The starting design is an 83-residue minibinder modelled against a TrmH-family RNA methyltransferase from Verrucomicrobiota, possibly a single domain of it. Every structure here, and every gain, loss or tie, is a computed estimate rather than a measurement.

Target: MFRKFLLKKTRVEEGRFLIEGWHLVDEAVKSGRALHAVVFDPEAKREAAEDALLKRVSRMAEEVFEASGSQLSALSDTRSSQGVVALVSRVGMDFSELLKGLPEAGPARLLLLDEVGDPGNCGSMVRAADWFGLDGVVFGKGCAELENGKTSRATMGGLFYLPVAVGVDLAAAVSELRRSGVQVFTTELDESAVSLRDFEFPERCALVIGNEARGVSAAISELADGKLFVERFGSGESLNAAVAAAVFLGKWRLESGE

Starting design: DDDDDEEEVRDFREALRELGPRHVRTLYRSPASALTRLRLILRVAAEEGLVARVRIRRPRDNPDFIEIDIDFEDEAEARRRRR

Co-folded model of the target and the binder:
């Protein structure tokens, strides 16, 4: 029943995924997510807040199971149990659904991921996008899966608050965004790129972060309205994709007229 | 005869084998859904050689729901306790 959700196929087919640890369970509850099942270790030591949360989820989850710490670890892609696992509905959406949720007028701020393969980077970018108040994140085909255990943990609960579209044909999405009045910019080191220092973000804008090794794909770069970069002041050849995203999002949001 | 029922039976049997026959709580708004699930759990328990002890209530502080608590005991252990 539970271990099958370690497989992406099962998550997609049943529309459910596993979350691990009291922090993510608490975020799921706060966001109003239905808990299909909760599994906890009755012998684990718990803080008072965790005991209170357990009592609360026991009254709202469809089913609650007990397990040993070793049995809980078998439901996880981590080495050690965090004392609780829950089965919840998937949160990733279609691109069309994300677009319907955008403000009709005024600011619109999107982050687009072009083949970002690392779960940690994807999750950190969702976390940053939520922190800086973006309107959504778009996972293009080839990205790490949002509901993968590592990705979801790296969001620190952001996936429950921020709209995230998944499995998106990014070229089609960029074309649609531009037709709707959202300007799209890639992040690339290129002779034609504009320094982030001198860039003024449009009111309705999307930013593309590329693959960790290859950068933004040529197809996306050709469809975009322009290219941005951050100056390198040191000797290293590259910046971690999630760190780069945070720099762009930070300037974007702090510069806005909000 | 329902293919969905047999899949749910296999799923619950797998859960008991993954986690061990410990305490299970179910929470349902519909009495029909609660009864359907309880019958499935009791069937699986019998097939696995388990004795199920069932408590059913409608909590005062959650009155829209039916709460079913199930404790499992190995048939051999239940017999020893009676001796």
């Amino acid at each position: 029943m539970f271990r099958k959700f370690l497989l992406k196929k099962t998550r997609v087919e049943e529309g459910r995924f596993l979350i691990e640890g009291w922090h993510l369970v608490d975020e799921a509850v706060k966001s109003g997510r239905a808990l299909h099942a909760v599994v906890f270790d009755p012998e684990a030591k718990r803080e008072a807040a965790e005991d209170a949360l357990l009592k609360r989820v026991s009254r709202m989850a469809e089913e609650v199971f007990e397990a040993s710490g070793s049995q809980l670890s078998a439901l996880s892609d981590t080495r050690s149990s965090q004392g609780v696992v829950a089965l919840v509905s998937r949160v990733g959406m279609d691109f069309s659904e994300l677009l319907k949720g955008l403000p009709e007028a005024g600011p619109a701020r999107l982050l687009l991921l072009d083949e970002v393969g690392d779960p940690g980077n994807c999750g950190s970018m969702v976390r940053a996008a939520d922190w800086f108040g973006l309107d959504g994140v778009v996972f293009g085909k080839g990205c790490a899966e949002l509901e993968n255990g590592k990705t979801s943990r790296a969001t620190m609960g952001g996936l429950f608050y921020l709209p995230v579209a998944v499995g998106v044909d990014l070229a089609a999405a960029v074309s649609e965004l531009r037709r709707s009045g959202v300007q799209v910019f890639t992040t690339e080191l290129d002779e034609s790129a504009v320094s982030l220092r001198d860039f003024e973000f449009p009111e309705r804008c999307a930013l593309v972060i590329g693959n960790e090794a290859r950068g933004v794909s040529a197809a996306i770069s050709e469809l975009a309205d322009g290219k941005l970069f951050v100056e390198r002041f040191g000797s290293g050849e590259s910046l971690n994709a999630a760190v780069a995203a945070a720099v762009f999002l930070g300037k974007w949001r702090l510069e806005s007229g909000e | 005869d329902d293919d969905d029922d047999e899949e749910e039976v296999r799923d619950f049997r797998e859960a008991l084998r993954e986690l061990g026959p410990r305490h299970v709580r179910t929470l349902y708004r519909s009495p029909a859904s609660a009864l359907t699930r309880l019958r499935l759990i009791l069937r699986v328990a019998a097939e696995e050689g388990l004795v199920a002890r069932v408590r059913i209530r409608r909590p005062r502080d959650n009155p829209d729901f039916i709460e079913i608590d199930i404790d499992f005991e190995d048939e051999a252990e239940a017999r020893r306790r009676r001796r």

The binder's first strand pairs with the target strand around V64 and E66 through backbone hydrogen bonds. Its first helix lies over target M1, F2 and F65. Each variant is built on the working design, the best so far, and compared with it.

## G20H

Problem: Binder G20, in the loop between the first helix and strand, only grazes target Q71. What does G20H do?

Solution: The predicted effect is positive, and H20 joins the working design. Histidine also just brushes Q71, so the contacts do not explain the gain.

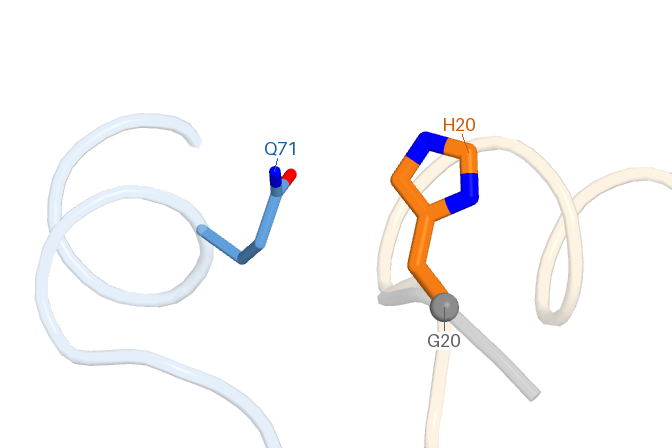
G20H near target Q71, with the old side chain gray, the new one orange and target residues blue. The close-ups each come from a single predicted structure, whose polar contacts are dashed; only those that persist from model to model count as bonds in the text.

## R25T

Problem: Binder R25, in the first strand, pairs backbone to backbone with target V64. Can R25T fill that role?

Solution: This change is expected to hurt badly, and R25 stays. The model cannot place the variant with confidence. Threonine usually suits strands, so arginine's length or charge may matter.

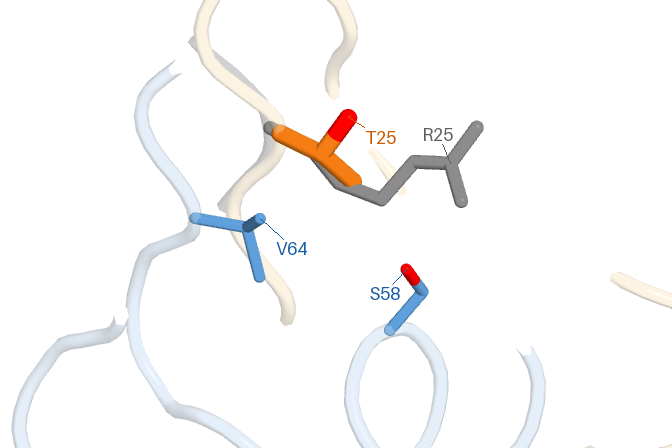
R25T overlaid on the earlier design's pose, with target S58 and V64.

## T26F and N62D

Problem: Binder strand residue T26 rests against target E63, while loop residue N62 hydrogen-bonds to the backbone of target R59. How do T26F and N62D fare together?

Solution: Their predicted effect is negative, and both are dropped. F26 still lies against E63, but D62 makes no lasting contact. Aspartate cannot donate a hydrogen bond as asparagine does, which may contribute, though either change could be responsible.

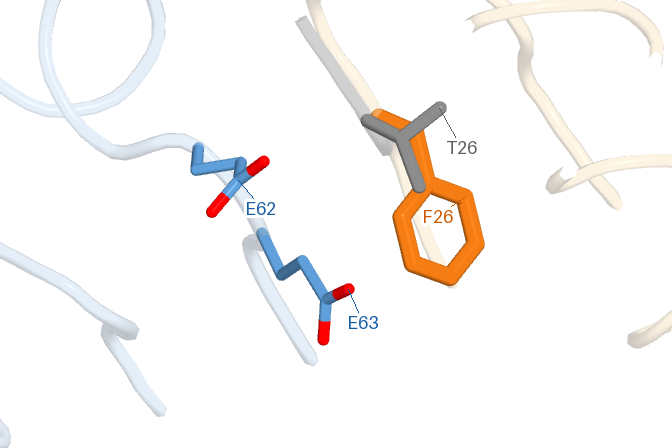
T26F beside target E62 and E63.

## R25Y

Problem: Binder R25 meets target V64 through its backbone. What happens with the aromatic ring of R25Y?

Solution: The predicted effect is strongly negative, so arginine remains. Y25 keeps the backbone bond and leans on target S58 and V64, while binder L19 loses touch with target L75. Like threonine, tyrosine lacks arginine's charge and flexibility, but the contacts leave the cause unsettled.

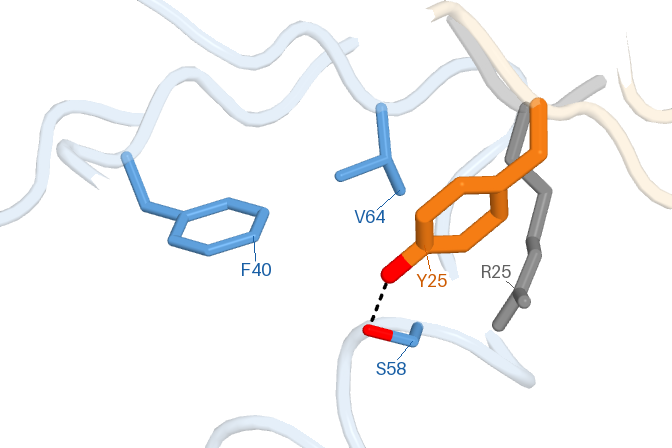
R25Y with target F40, S58 and V64.

## E7Y and H23R

Problem: Binder E7, in the first helix, sits near the like charge of target E14. Strand residue H23 lies against target E66 and pairs with its backbone. What comes of E7Y with H23R?

Solution: The pair is expected to help, and both are kept. Y7 hydrogen-bonds to target K4 and E14. R23 preserves the E66 contacts, and binder R22 gains a backbone bond there. Less charge repulsion is a plausible reason, although neither change is tested alone.

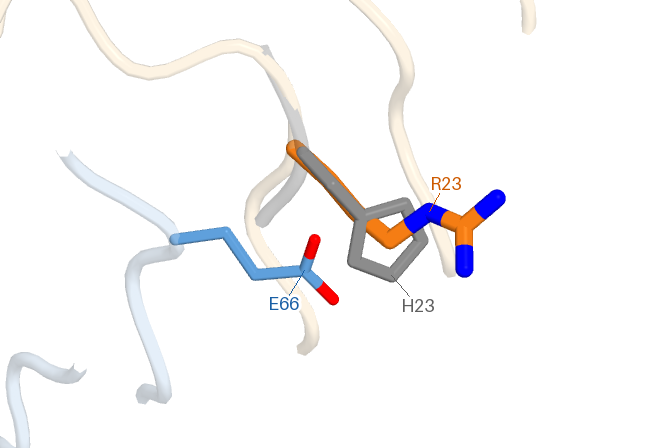
H23R beside target E66.

## L27R

Problem: Binder strand residue L27 nestles against target R59 and M60 and pairs with the backbone of target E62. How does L27R compare?

Solution: The predicted effect is neutral, and L27 stays. R27 keeps the pairing, lies along R59 and hydrogen-bonds to its backbone, but no longer rests on M60. Arginine's long hydrocarbon stem probably stands in for leucine.

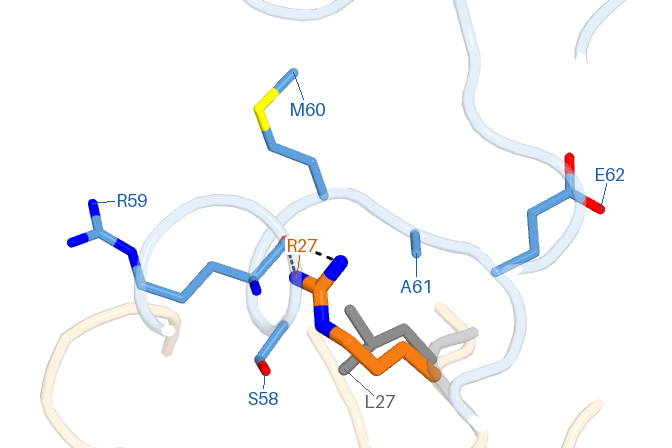
L27R with target residues S58 through E62.

## L27D

Problem: Binder L27 covers target R59 and M60, next to E62. What about the short, acidic side chain of L27D?

Solution: It is expected to hurt severely and is discarded. No reliable binding pose emerges. Aspartate likely lacks the nonpolar reach that leucine and arginine share, and target E62 may repel it.

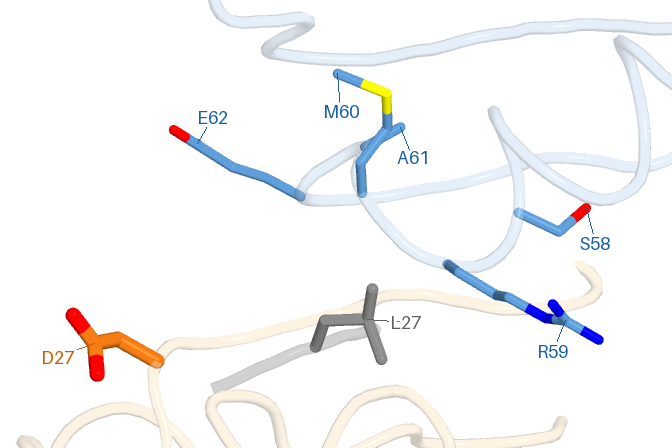
L27D overlaid on the earlier design's pose, with target S58 through E62.

## R25T with Y7 and R23

Problem: Binder R25 still bonds to the backbone of target V64. How does R25T behave now that the working design carries Y7 and R23?

Solution: Again the predicted effect is strongly negative, and R25 stays. The variant's placement is uncertain, suggesting that the newer contacts cannot make up for whatever arginine supplies.

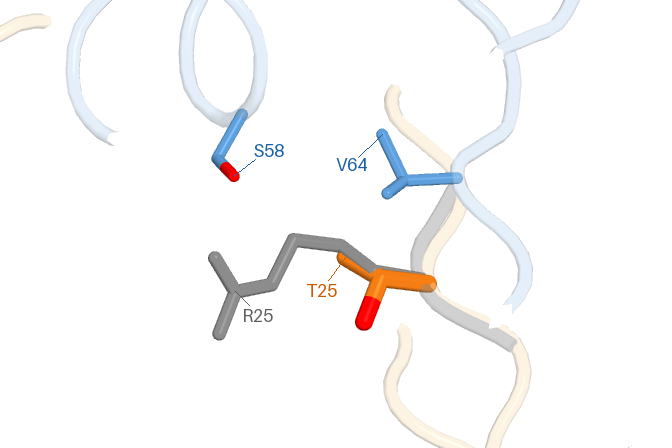
R25T laid onto the earlier design's pose, beside target S58 and V64.

## A15E

Problem: Binder A15, in the first helix, tucks against target M1, F2 and F65. What follows from A15E?

Solution: A large negative effect is predicted, so alanine is retained. The model finds no dependable arrangement for the complex. Glutamate probably crowds this greasy patch and buries a charge that would rather stay in water.

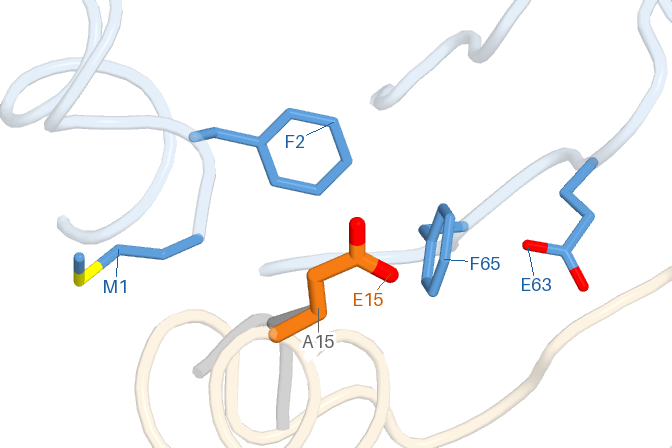
A15E with target M1, F2, E63 and F65.

## L19Q

Problem: Binder L19, in the same helix, contacts target F2, V39, F65, A67 and L75. How does L19Q fare there?

Solution: The change is expected to hurt greatly, and L19 stays. The variant has no convincing docked position. Glutamine is close to leucine in size, so the likely cost is a polar amide among hydrophobic neighbors.

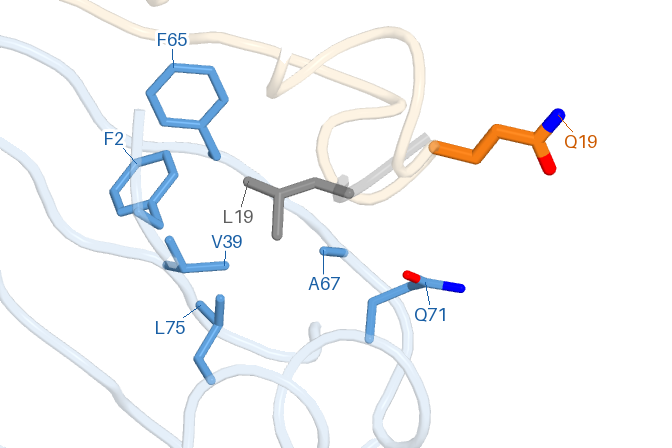
L19Q overlaid on the earlier design's pose, with target F2, V39, F65, A67, Q71 and L75.

## H20Y

Problem: Binder loop residue H20 lightly brushes target Q71. Does H20Y make a difference?

Solution: Its predicted effect is strongly negative, and histidine remains. Y20 has no stable target contact. Elsewhere, binder E18 settles against target F2 and binder L27 leaves target M60. These shifts do not clearly explain why histidine outperforms both glycine and tyrosine.

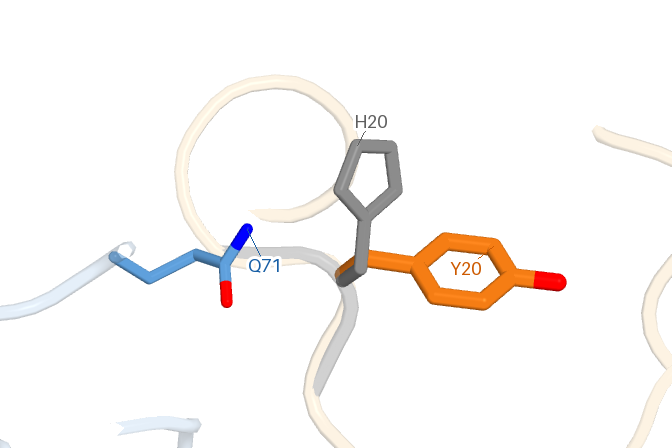
H20Y near target Q71.

## Y28R

Problem: Binder Y28, further along the first strand, makes only glancing contact with target E63. What does Y28R bring?

Solution: This change is expected to help and enters the working design. R28 hydrogen-bonds to the backbone of target E62, and binder T26 gains a hydrogen bond to E63. A long, positive hydrogen-bond donor probably suits this acidic stretch.

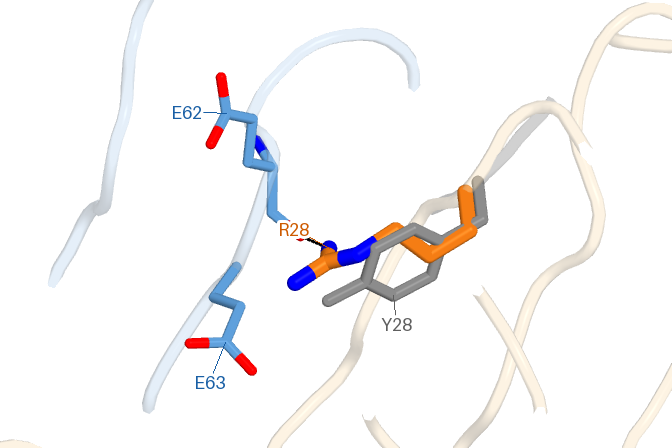
Y28R beside target E62 and E63.

## R23H and L27R

Problem: Binder R23 forms a salt bridge and a backbone bond with target E66, while L27 rests on target R59 and M60. What do R23H and L27R do together?

Solution: Little net change is predicted, and neither is adopted. H23 keeps the backbone bond but gives up the salt bridge. R27 bonds to the R59 backbone as binder N62 lets go of it, and binder R28 gains a salt bridge with target E63. These trades may cancel.

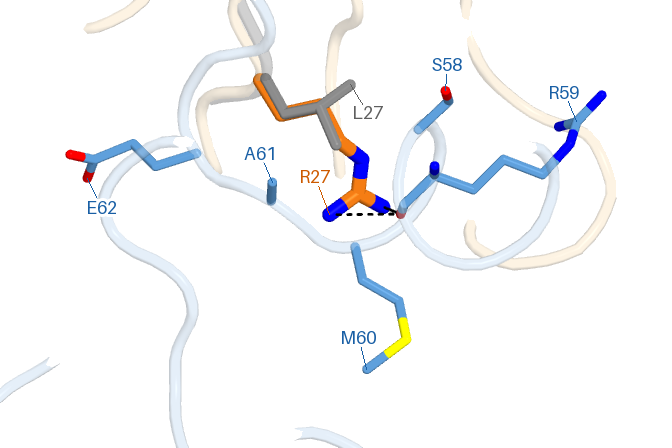
L27R among target S58, R59, M60, A61 and E62.

## L27R with R28

Problem: Binder L27 touches target R59, M60 and E62. How does L27R alone fare with R28 next door?

Solution: The predicted effect is again neutral, so leucine stays. R27 lies against R59 and M60 and hydrogen-bonds to their backbones. Binder R28 bridges to target E63, while binder D11 loses its bond to target M1. Since the result is similar with H23 or R23, the salt bridge at binder position 23 seems dispensable here.

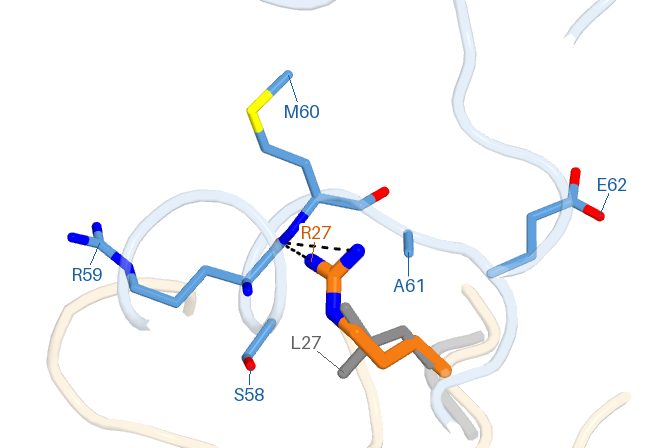
L27R alongside target S58 through E62.

## E18I

Problem: Binder E18, in the first helix, hydrogen-bonds to the backbone of target F2 and R3 and lies against R3. What is the effect of E18I?

Solution: It is expected to hurt substantially, and E18 stays. I18 merely skims target M1 and Q71, and binder Y7, D11 and R22 also lose hydrogen bonds. Glutamate likely anchors the target's exposed N-terminal backbone, which isoleucine's hydrocarbon side chain cannot do.

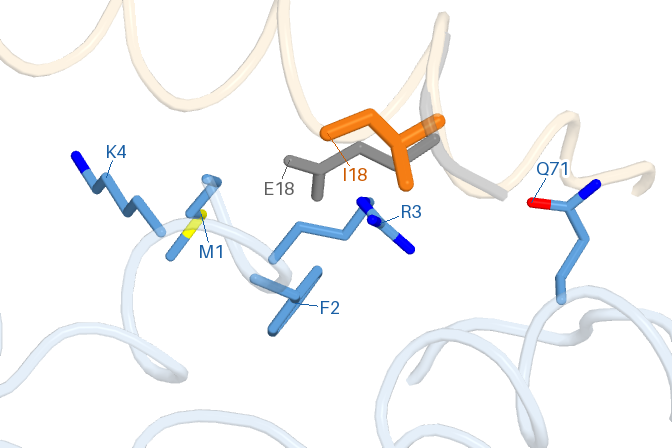
E18I with target M1, F2, R3, K4 and Q71.

## The final design

The best design carries E7Y, G20H, H23R and Y28R. It is predicted to be far better than the start, and its interface is modelled with confidence.

Final design: DDDDDEYEVRDFREALRELHPRRVRTLRRSPASALTRLRLILRVAAEEGLVARVRIRRPRDNPDFIEIDIDFEDEAEARRRRR

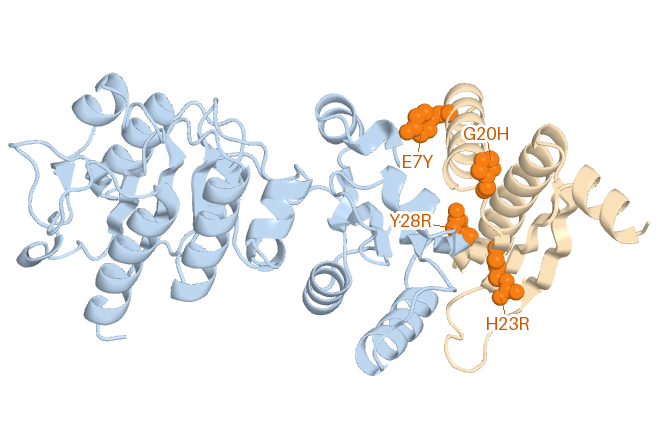
The whole final complex, with the target pale blue, the binder pale orange and side chains that differ from the start as orange spheres.

Against the target's hydrophobic patch around F2 and F65, the predictions favor a small nonpolar residue at binder position 15 and leucine at 19. Beside it, they favor polar partners: binder E18 for the target's N-terminal backbone, and Y7, tested only alongside R23, for target K4 and E14.

Along the acidic target strand from E62 to E66, they favor backbone pairing, with arginine at binder positions 25 and 28. Position 23 appears to accept histidine or arginine, and 27 takes leucine or arginine, both able to lie against target R59. Histidine is preferred at 20, for unclear reasons.

The predictions argue against charged or polar side chains at binder positions 15 and 19, a hydrophobe at 18, tyrosine at 20, threonine or tyrosine at 25, aspartate at 27, and T26F combined with N62D.